The target is a DUF4168 domain-containing protein from Flavobacterium.

Target sequence: MKNFLVVGILFFSLVSFAQKTTQATLTSPQTTKSAGIDVKKVESNLEELSTVLTLTEQQRESFKELFTTKYRLLNEATGGSEERKEIIYQTIARKIEASIPADQFEKLKANKEVFHNITH

Starting nanobody, numbered sequentially along the chain: QVQLVESGGGLVQAGGSLRLSCAASGRPSFIFTTGWFRQAPGKERDIVAAIFGIDDSTYYADSVKGRFTISRDNAKNTVYLQMNSLKPEDTAVYYCNALYFDAGDGEDEDSWGQGTQVTVSS

In silico complex, binder last:
């Protein structure tokens, strides 16, 4: 029995229903941590990724947001343990894998320096 | 928005077991990396275990490998930490954490519960 194809993709719908309205107060200072985000590092990650993959414009924007979140979380973890950072690295690596076709991910992973730089 | 509620803590003798629960609301737990952290008095909050939502793989700190198991029940939107062979040095407040890499709105990226106390007596 083969499954497949079926997938789950929840591609949709991210539910834009209003589910975010109740947490606005907790997240309004979310951008306070953005003061430590180094936009040049995000742009460098995008440029390195683009040397390995040809990204659509929508993929490029999605990766820009992903790398921004990565650096925001890593900046907040600067006073914490290396194990917390490791969880962040492993999470973004899995998110990248889930965001592109498998052949593209294998091509990216084979470029070990680029893969390290965009996940760390 | 994501809210996390821990439960299952308590007082237990060394060698005993406890099962902690982290119930999530607002979003399905399988889209997060969910981690258990602990903080003993006077110490920093450190990772204990994590389960990665995309593929269900797990991570354990060396001090708990072989004794603790993290798992997820999607029907209950809950992540569990089974803690066996407990030692006095496991005494801490245990916090549940969820990481969510959304494509850009910044909300719910890093959510924490209120914590549940575990006390292991010798």

All structures and binding outcomes here are computed predictions, not assay results.

## F30Y, S57R, G104A and D108T

Which binds more strongly, this variant or the starting design, our first template? The template, by a wide predicted margin. The variant finds no reliable pose. Binder Ser57 hydrogen-bonds to target Arg94, so an arginine there may bring repulsion, though the other changes could also matter.

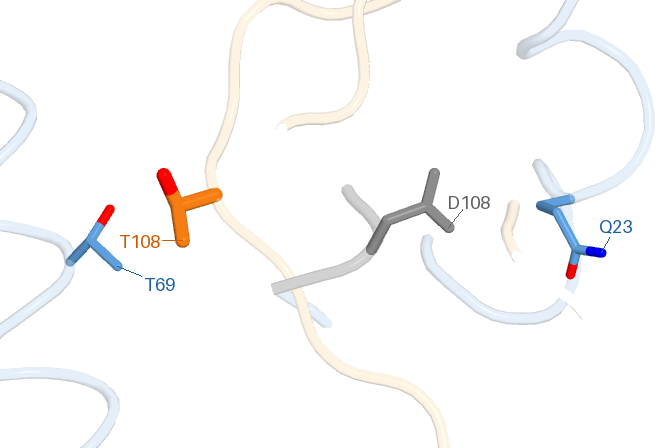
D108T on the template's pose near target Gln23 and Thr69, with the old side chain gray, the new one orange and target residues blue. Only one of the repeated predictions is pictured each time, with dashes for its possible hydrogen bonds; some don't hold up in repeat predictions, and the text doesn't count them.

## F52W, I54L, D102E and D105N

What do these changes do to the complex? They are predicted to weaken it greatly, leaving no clear binding mode. In the binder's CDR2, Phe52 lies against target Ile87, Gln90, Thr91 and Arg94, and Ile54 also meets Arg94. Reshaping both may spoil the fit against that helix.

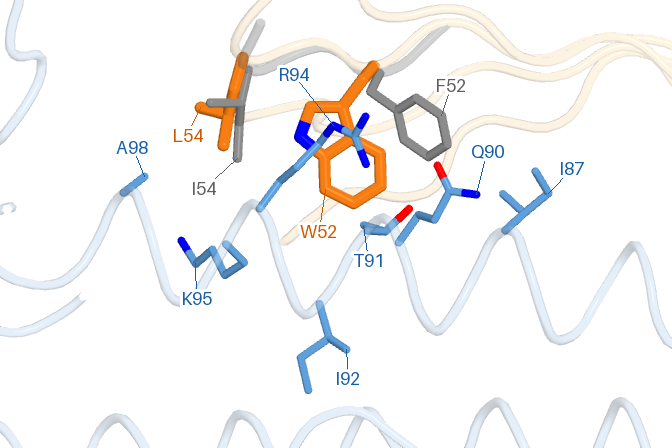
F52W and I54L on the template's pose, beside target Ile87, Gln90, Thr91 and Arg94.

## F52M, F101Y, D102Y and D105E

Could this set boost affinity? No, predicted binding falls sharply, and no pose is convincing. Binder Phe101 nestles among target residues including Leu66, Leu73 and Ile92. A hydroxyl may be unwelcome there, but the variant also loses the Phe52 ring, so the cause is uncertain.

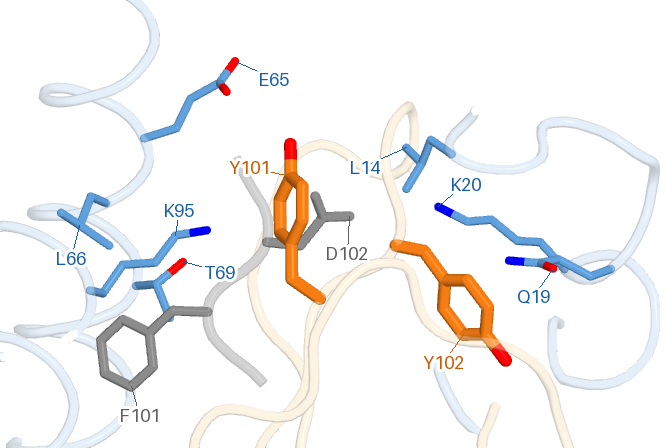
F101Y and D102Y on the template's pose, near target Leu66, Thr69 and Lys95.

## G106L

How does G106L rank against the template? It is predicted to bind far more weakly, with no settled pose. Binder Gly106 only grazes target Arg72, so contacts explain little. CDR3 may need a backbone shape that glycine adopts more easily than leucine.

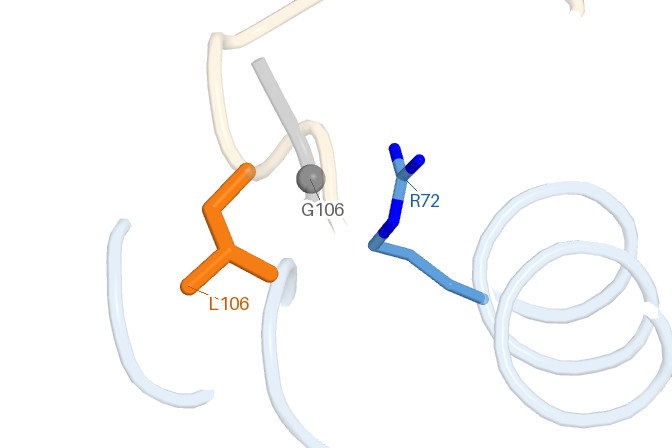
G106L beside target Arg72.

## D110F

What does D110F do to binding strength? Modelled binding becomes much weaker, and the pose uncertain. Binder Asp110 rests on target Leu73 and forms a salt bridge with Arg84. Phenylalanine could suit the leucine but cannot pair with the arginine's charge, which probably matters more.

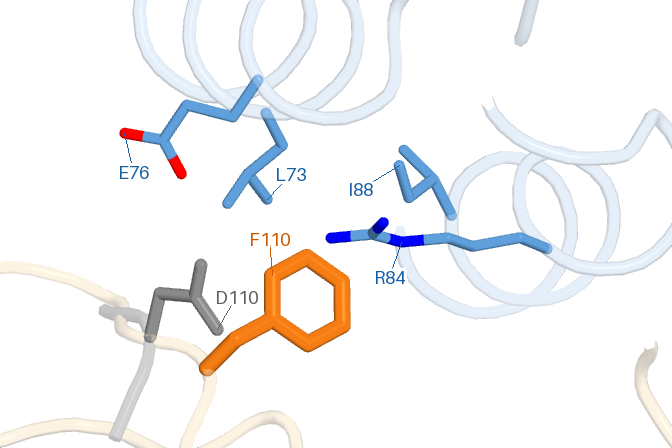
D110F among target Leu73, Glu76, Arg84 and Ile88.

## G26F, F101N, E109W and D110E

Could these changes tighten binding? No, it is predicted to be far weaker, in a different pose. On the binder, Asn101 holds none of phenylalanine's contacts, Trp109 loses the salt bridge to target Arg72, and Glu110 only brushes target Arg84. Position 26 makes no lasting contact either way.

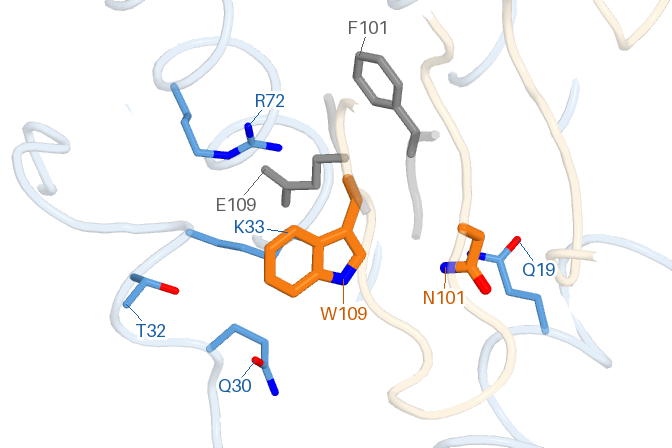
F101N and E109W near target Lys33 and Arg72, with the template laid onto the variant's pose.

## F52V

Which holds the target better, F52V or the template? Predictions strongly favor the template and give the variant no dependable pose. Valine is still hydrophobic, but probably cannot span the target helix from Ile87 to Arg94 as the ring does.

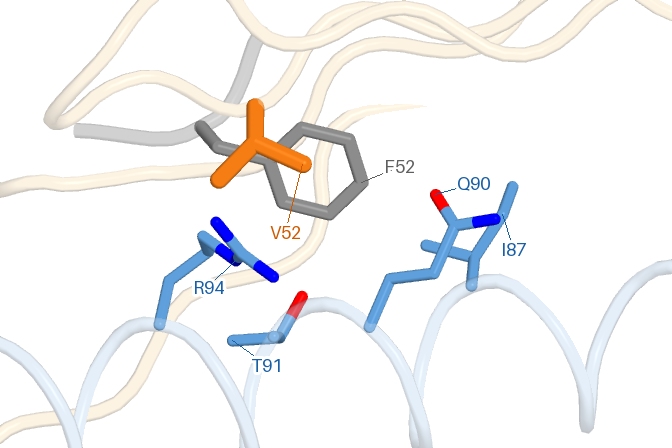
F52V facing target Ile87, Gln90, Thr91 and Arg94.

## D108E

How does D108E affect the complex? It weakens it severely in the prediction, leaving the binder without a clear placement. Binder Asp108 has no steady target contact and the charge is unchanged, so the contacts don't explain this result.

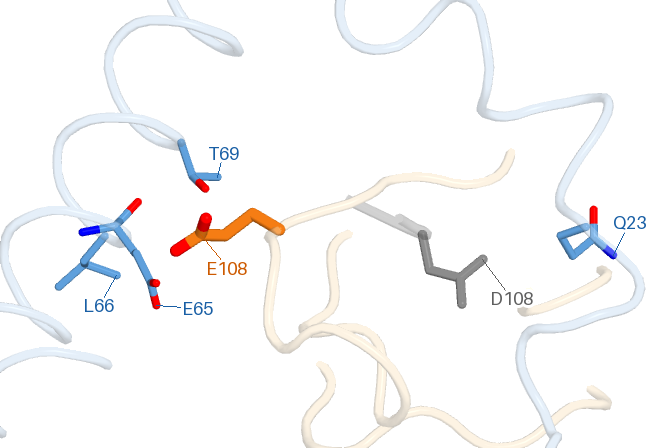
D108E on the template's pose, near target Glu65, Leu66 and Thr69.

## F52W and F101E

Could this pair raise affinity? No, computed binding drops steeply. Binder Trp52 still meets target Gln90, Thr91 and Arg94 but loses Ile87, while Glu101 finds no stable partner. The pose shifts, and binder Asn97 loses its hydrogen bond to target Arg84. A charge likely fits poorly in Phe101's largely nonpolar niche.

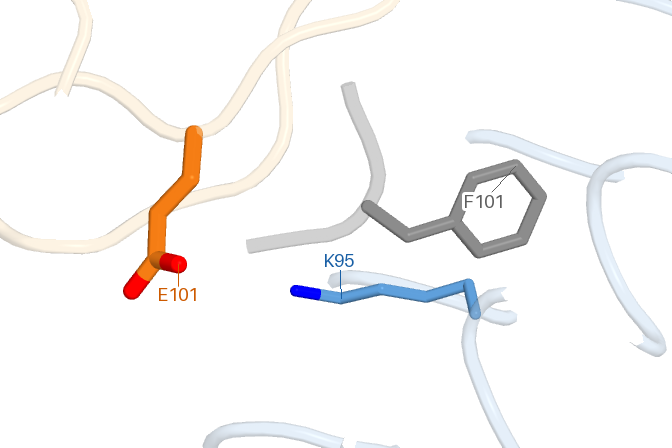
F101E near target Lys95, with the template laid onto the variant's pose.

## F30W, Y59H, L99R and D105K

Is this variant or the template the stronger binder? The template is predicted to be far stronger, and the variant's pose is unresolved. Binder Leu99 touches target Leu73 and Ile88, and binder Tyr59 touches Ile87. More polar replacements may suit these greasy partners badly, though neither is tested alone.

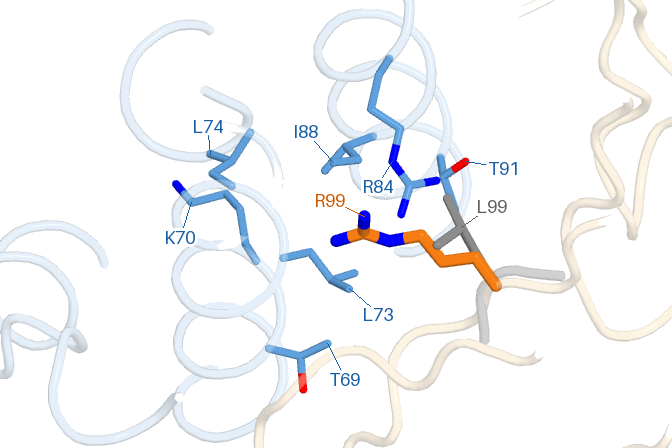
L99R on the template's pose, among target Leu73, Arg84 and Ile88.

## T33I and F101W

What does this pair do to binding? It is expected to weaken it greatly, and no trustworthy pose emerges. Isoleucine cannot make binder Thr33's side-chain hydrogen bond to target Thr91, and tryptophan may crowd the space Phe101 fills.

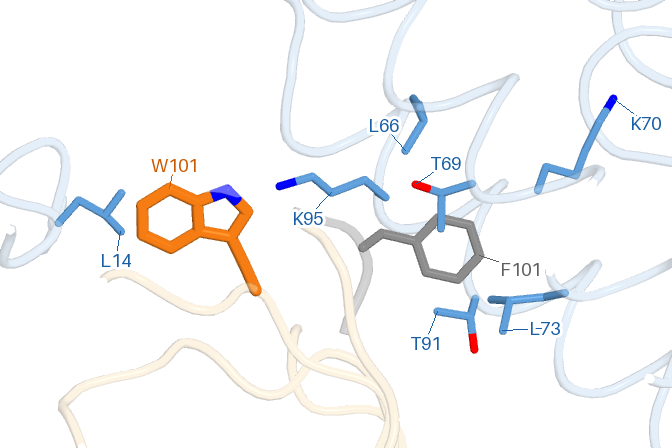
F101W on the template's pose, among target Leu66, Thr69, Leu73 and Lys95.

## F101W

Could F101W boost binding by itself? No, predicted binding declines. The pose shifts, and the larger ring leaves phenylalanine's partners for target Leu10. Binder Glu109 also loses its salt bridge to target Arg72. The site seems to select for shape as well as hydrophobicity.

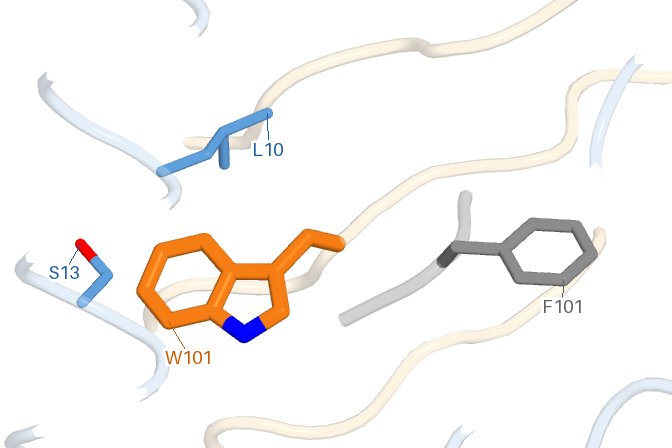
F101W near target Leu10 and Ser13, with the template laid onto the variant's pose.

## T33S

Where does T33S rank against the template? Far below it in predicted binding, with no well-defined pose. Binder Thr33 both hydrogen-bonds to and packs against target Thr91. Serine keeps the hydroxyl, suggesting that threonine's methyl group supplies packing or holds the hydroxyl in place.

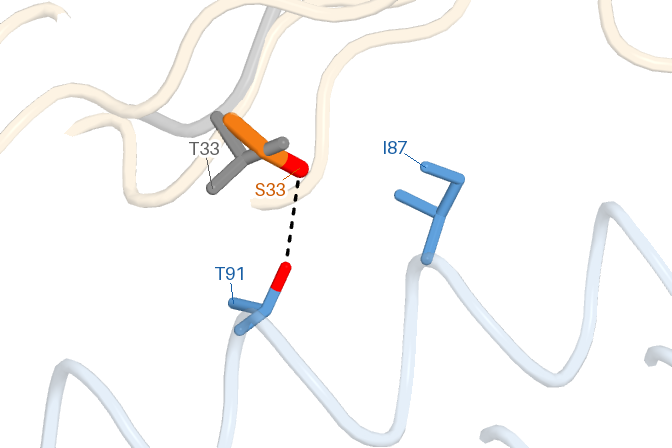
T33S beside target Ile87 and Thr91.

## E109G and D110E

What do these CDR3 changes do to the complex? They are predicted to strengthen it, and the variant becomes the template. Binder Gly109 gives up a hydrogen bond to target Thr69 and a salt bridge to Arg72, while Glu110 keeps hold of target Leu73 and Arg84.

The pose shifts, bringing binder Phe32 onto target Arg94 and Lys95, although binder Asn97 loses its bond to Arg84. Glycine's flexibility and glutamate's reach may let the loop resettle. D110E also appeared in an earlier, much poorer variant, so context probably matters.

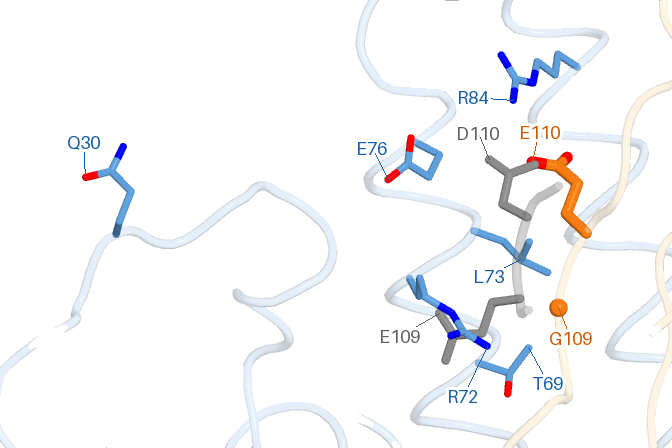
E109G and D110E near target Thr69, Arg72, Leu73, Glu76 and Arg84.

## L99I

Could L99I improve affinity? Yes, predicted binding rises, and the change joins the template. Binder Ile99 stays against target Thr91 but leaves Leu73, and as the pose shifts binder Phe101 loses target Ile92. These losses don't explain the gain; isoleucine's branching near the backbone may steady CDR3.

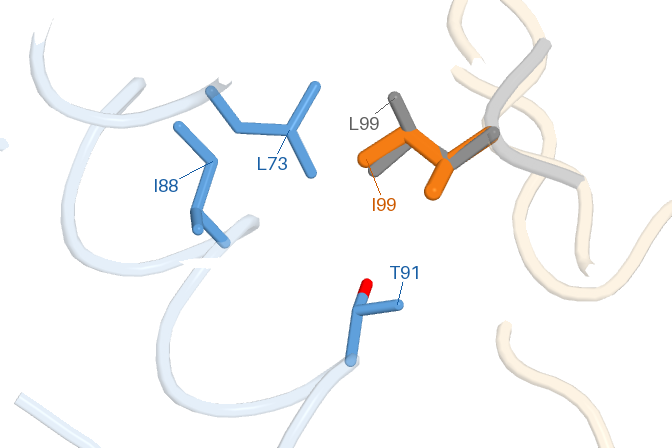
L99I beside target Leu73, Ile88 and Thr91.

## F30S and I54S

Which binds more strongly, this variant or the template? Neither: their predicted binding is about equal, and the template stays. Binder Ile54 lies against target Arg94, Glu97 and Ala98, whereas serine only skims Arg94. Position 30 remains out of steady contact. In the shifted pose, a new hydrogen bond from binder Asp46 to target Ser81 may offset the lost packing.

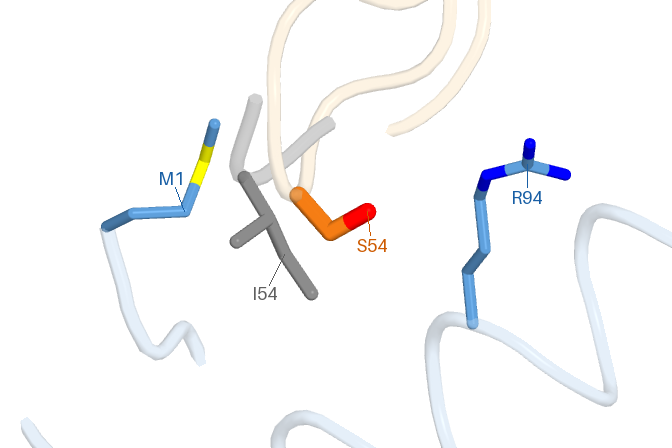
I54S near target Arg94, with the template laid onto the variant's pose.

## G53V, I54S, S57I and D108S

What does this set do to binding strength? It increases it in the model, and all four changes enter the template. Binder Asp108 by now sits near target Glu65, a like charge. Serine removes that pairing while keeping the packing on target Thr69 and a backbone hydrogen bond to Arg72, though the hydrogen bond to Thr69 goes.

The changed CDR2 residues loosen their contact with target Arg94. Elsewhere, binder Asp46, Tyr59 and Phe101 pick up target Ser81, Glu83 and Ile92, respectively. Reduced repulsion is a plausible contributor, but no single change can take the credit.

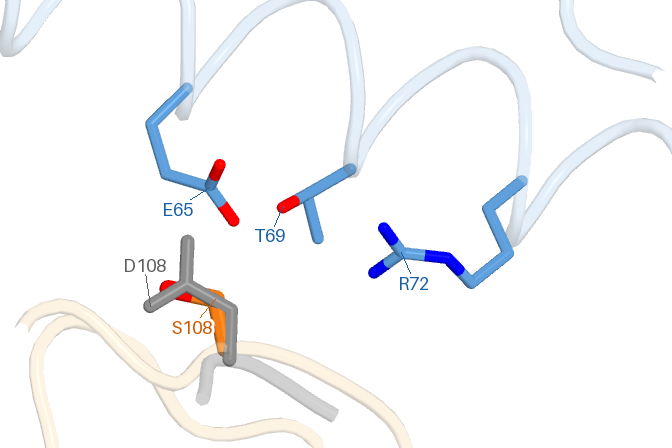
D108S near target Glu65, Thr69 and Arg72.

## T33H and S108T

Could this pair boost affinity? No, it is predicted to cut binding sharply, with no reliable pose. Histidine may be too bulky for binder Thr33's fit against target Thr91, and the added methyl at 108 could disturb the loop beside target Thr69.

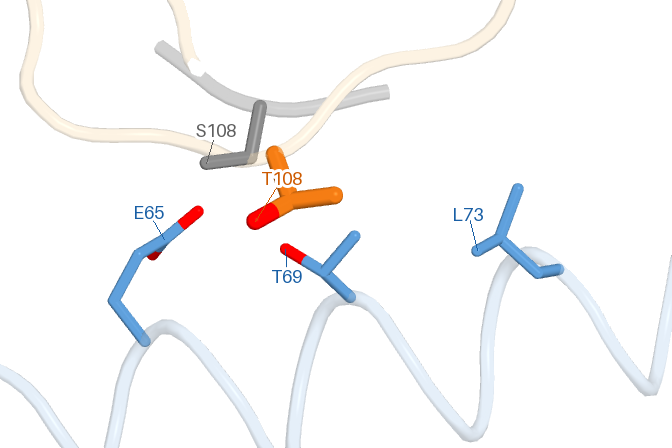
S108T on the template's pose, near target Glu65, Thr69 and Leu73.

## What this target wants

The best design carries G53V, I54S, S57I, L99I, D108S, E109G and D110E, and is predicted to bind far better than the start.

Its sequence: QVQLVESGGGLVQAGGSLRLSCAASGRPSFIFTTGWFRQAPGKERDIVAAIFVSDDITYYADSVKGRFTISRDNAKNTVYLQMNSLKPEDTAVYYCNAIYFDAGDGESGESWGQGTQVTVSS

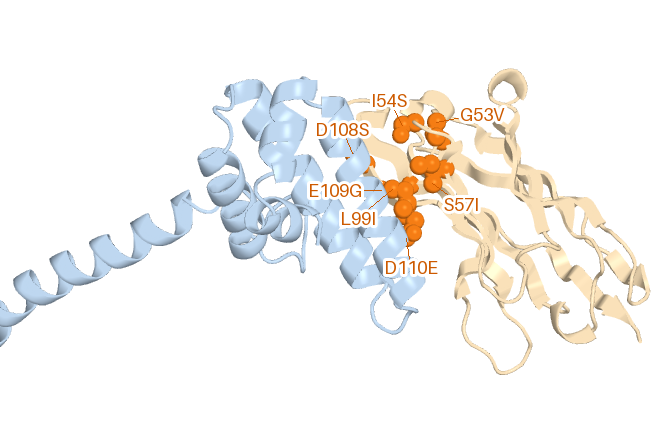
The final complex, with the target pale blue, the binder pale orange and side chains that differ from the start as orange spheres.

The predictions favor closely fitted side chains along the target's helices. On the binder, that means phenylalanine at 52 against target Ile87, Gln90 and Arg94, phenylalanine at 101 among target Thr69, Thr91, Ile92 and Lys95, and both Thr33 and Ile99 against target Thr91. Binder Phe32 and Tyr59 extend the aromatic packing.

They also favor acids that face positive charges: binder Glu110, Asp55 and Asp102 pair with target Arg84, Arg94 and Lys95, respectively. Small, neutral residues at binder positions 108 and 109 fare well, though only tested alongside other changes, and position 54 appears tolerant of serine.

The predictions argue against resizing Thr33, Phe52 or Phe101, putting polar or charged groups at 99 or 101, or trading the acid at 110 for a ring. Even CDR3 positions with little direct contact deserve care, as G106L and D108E show.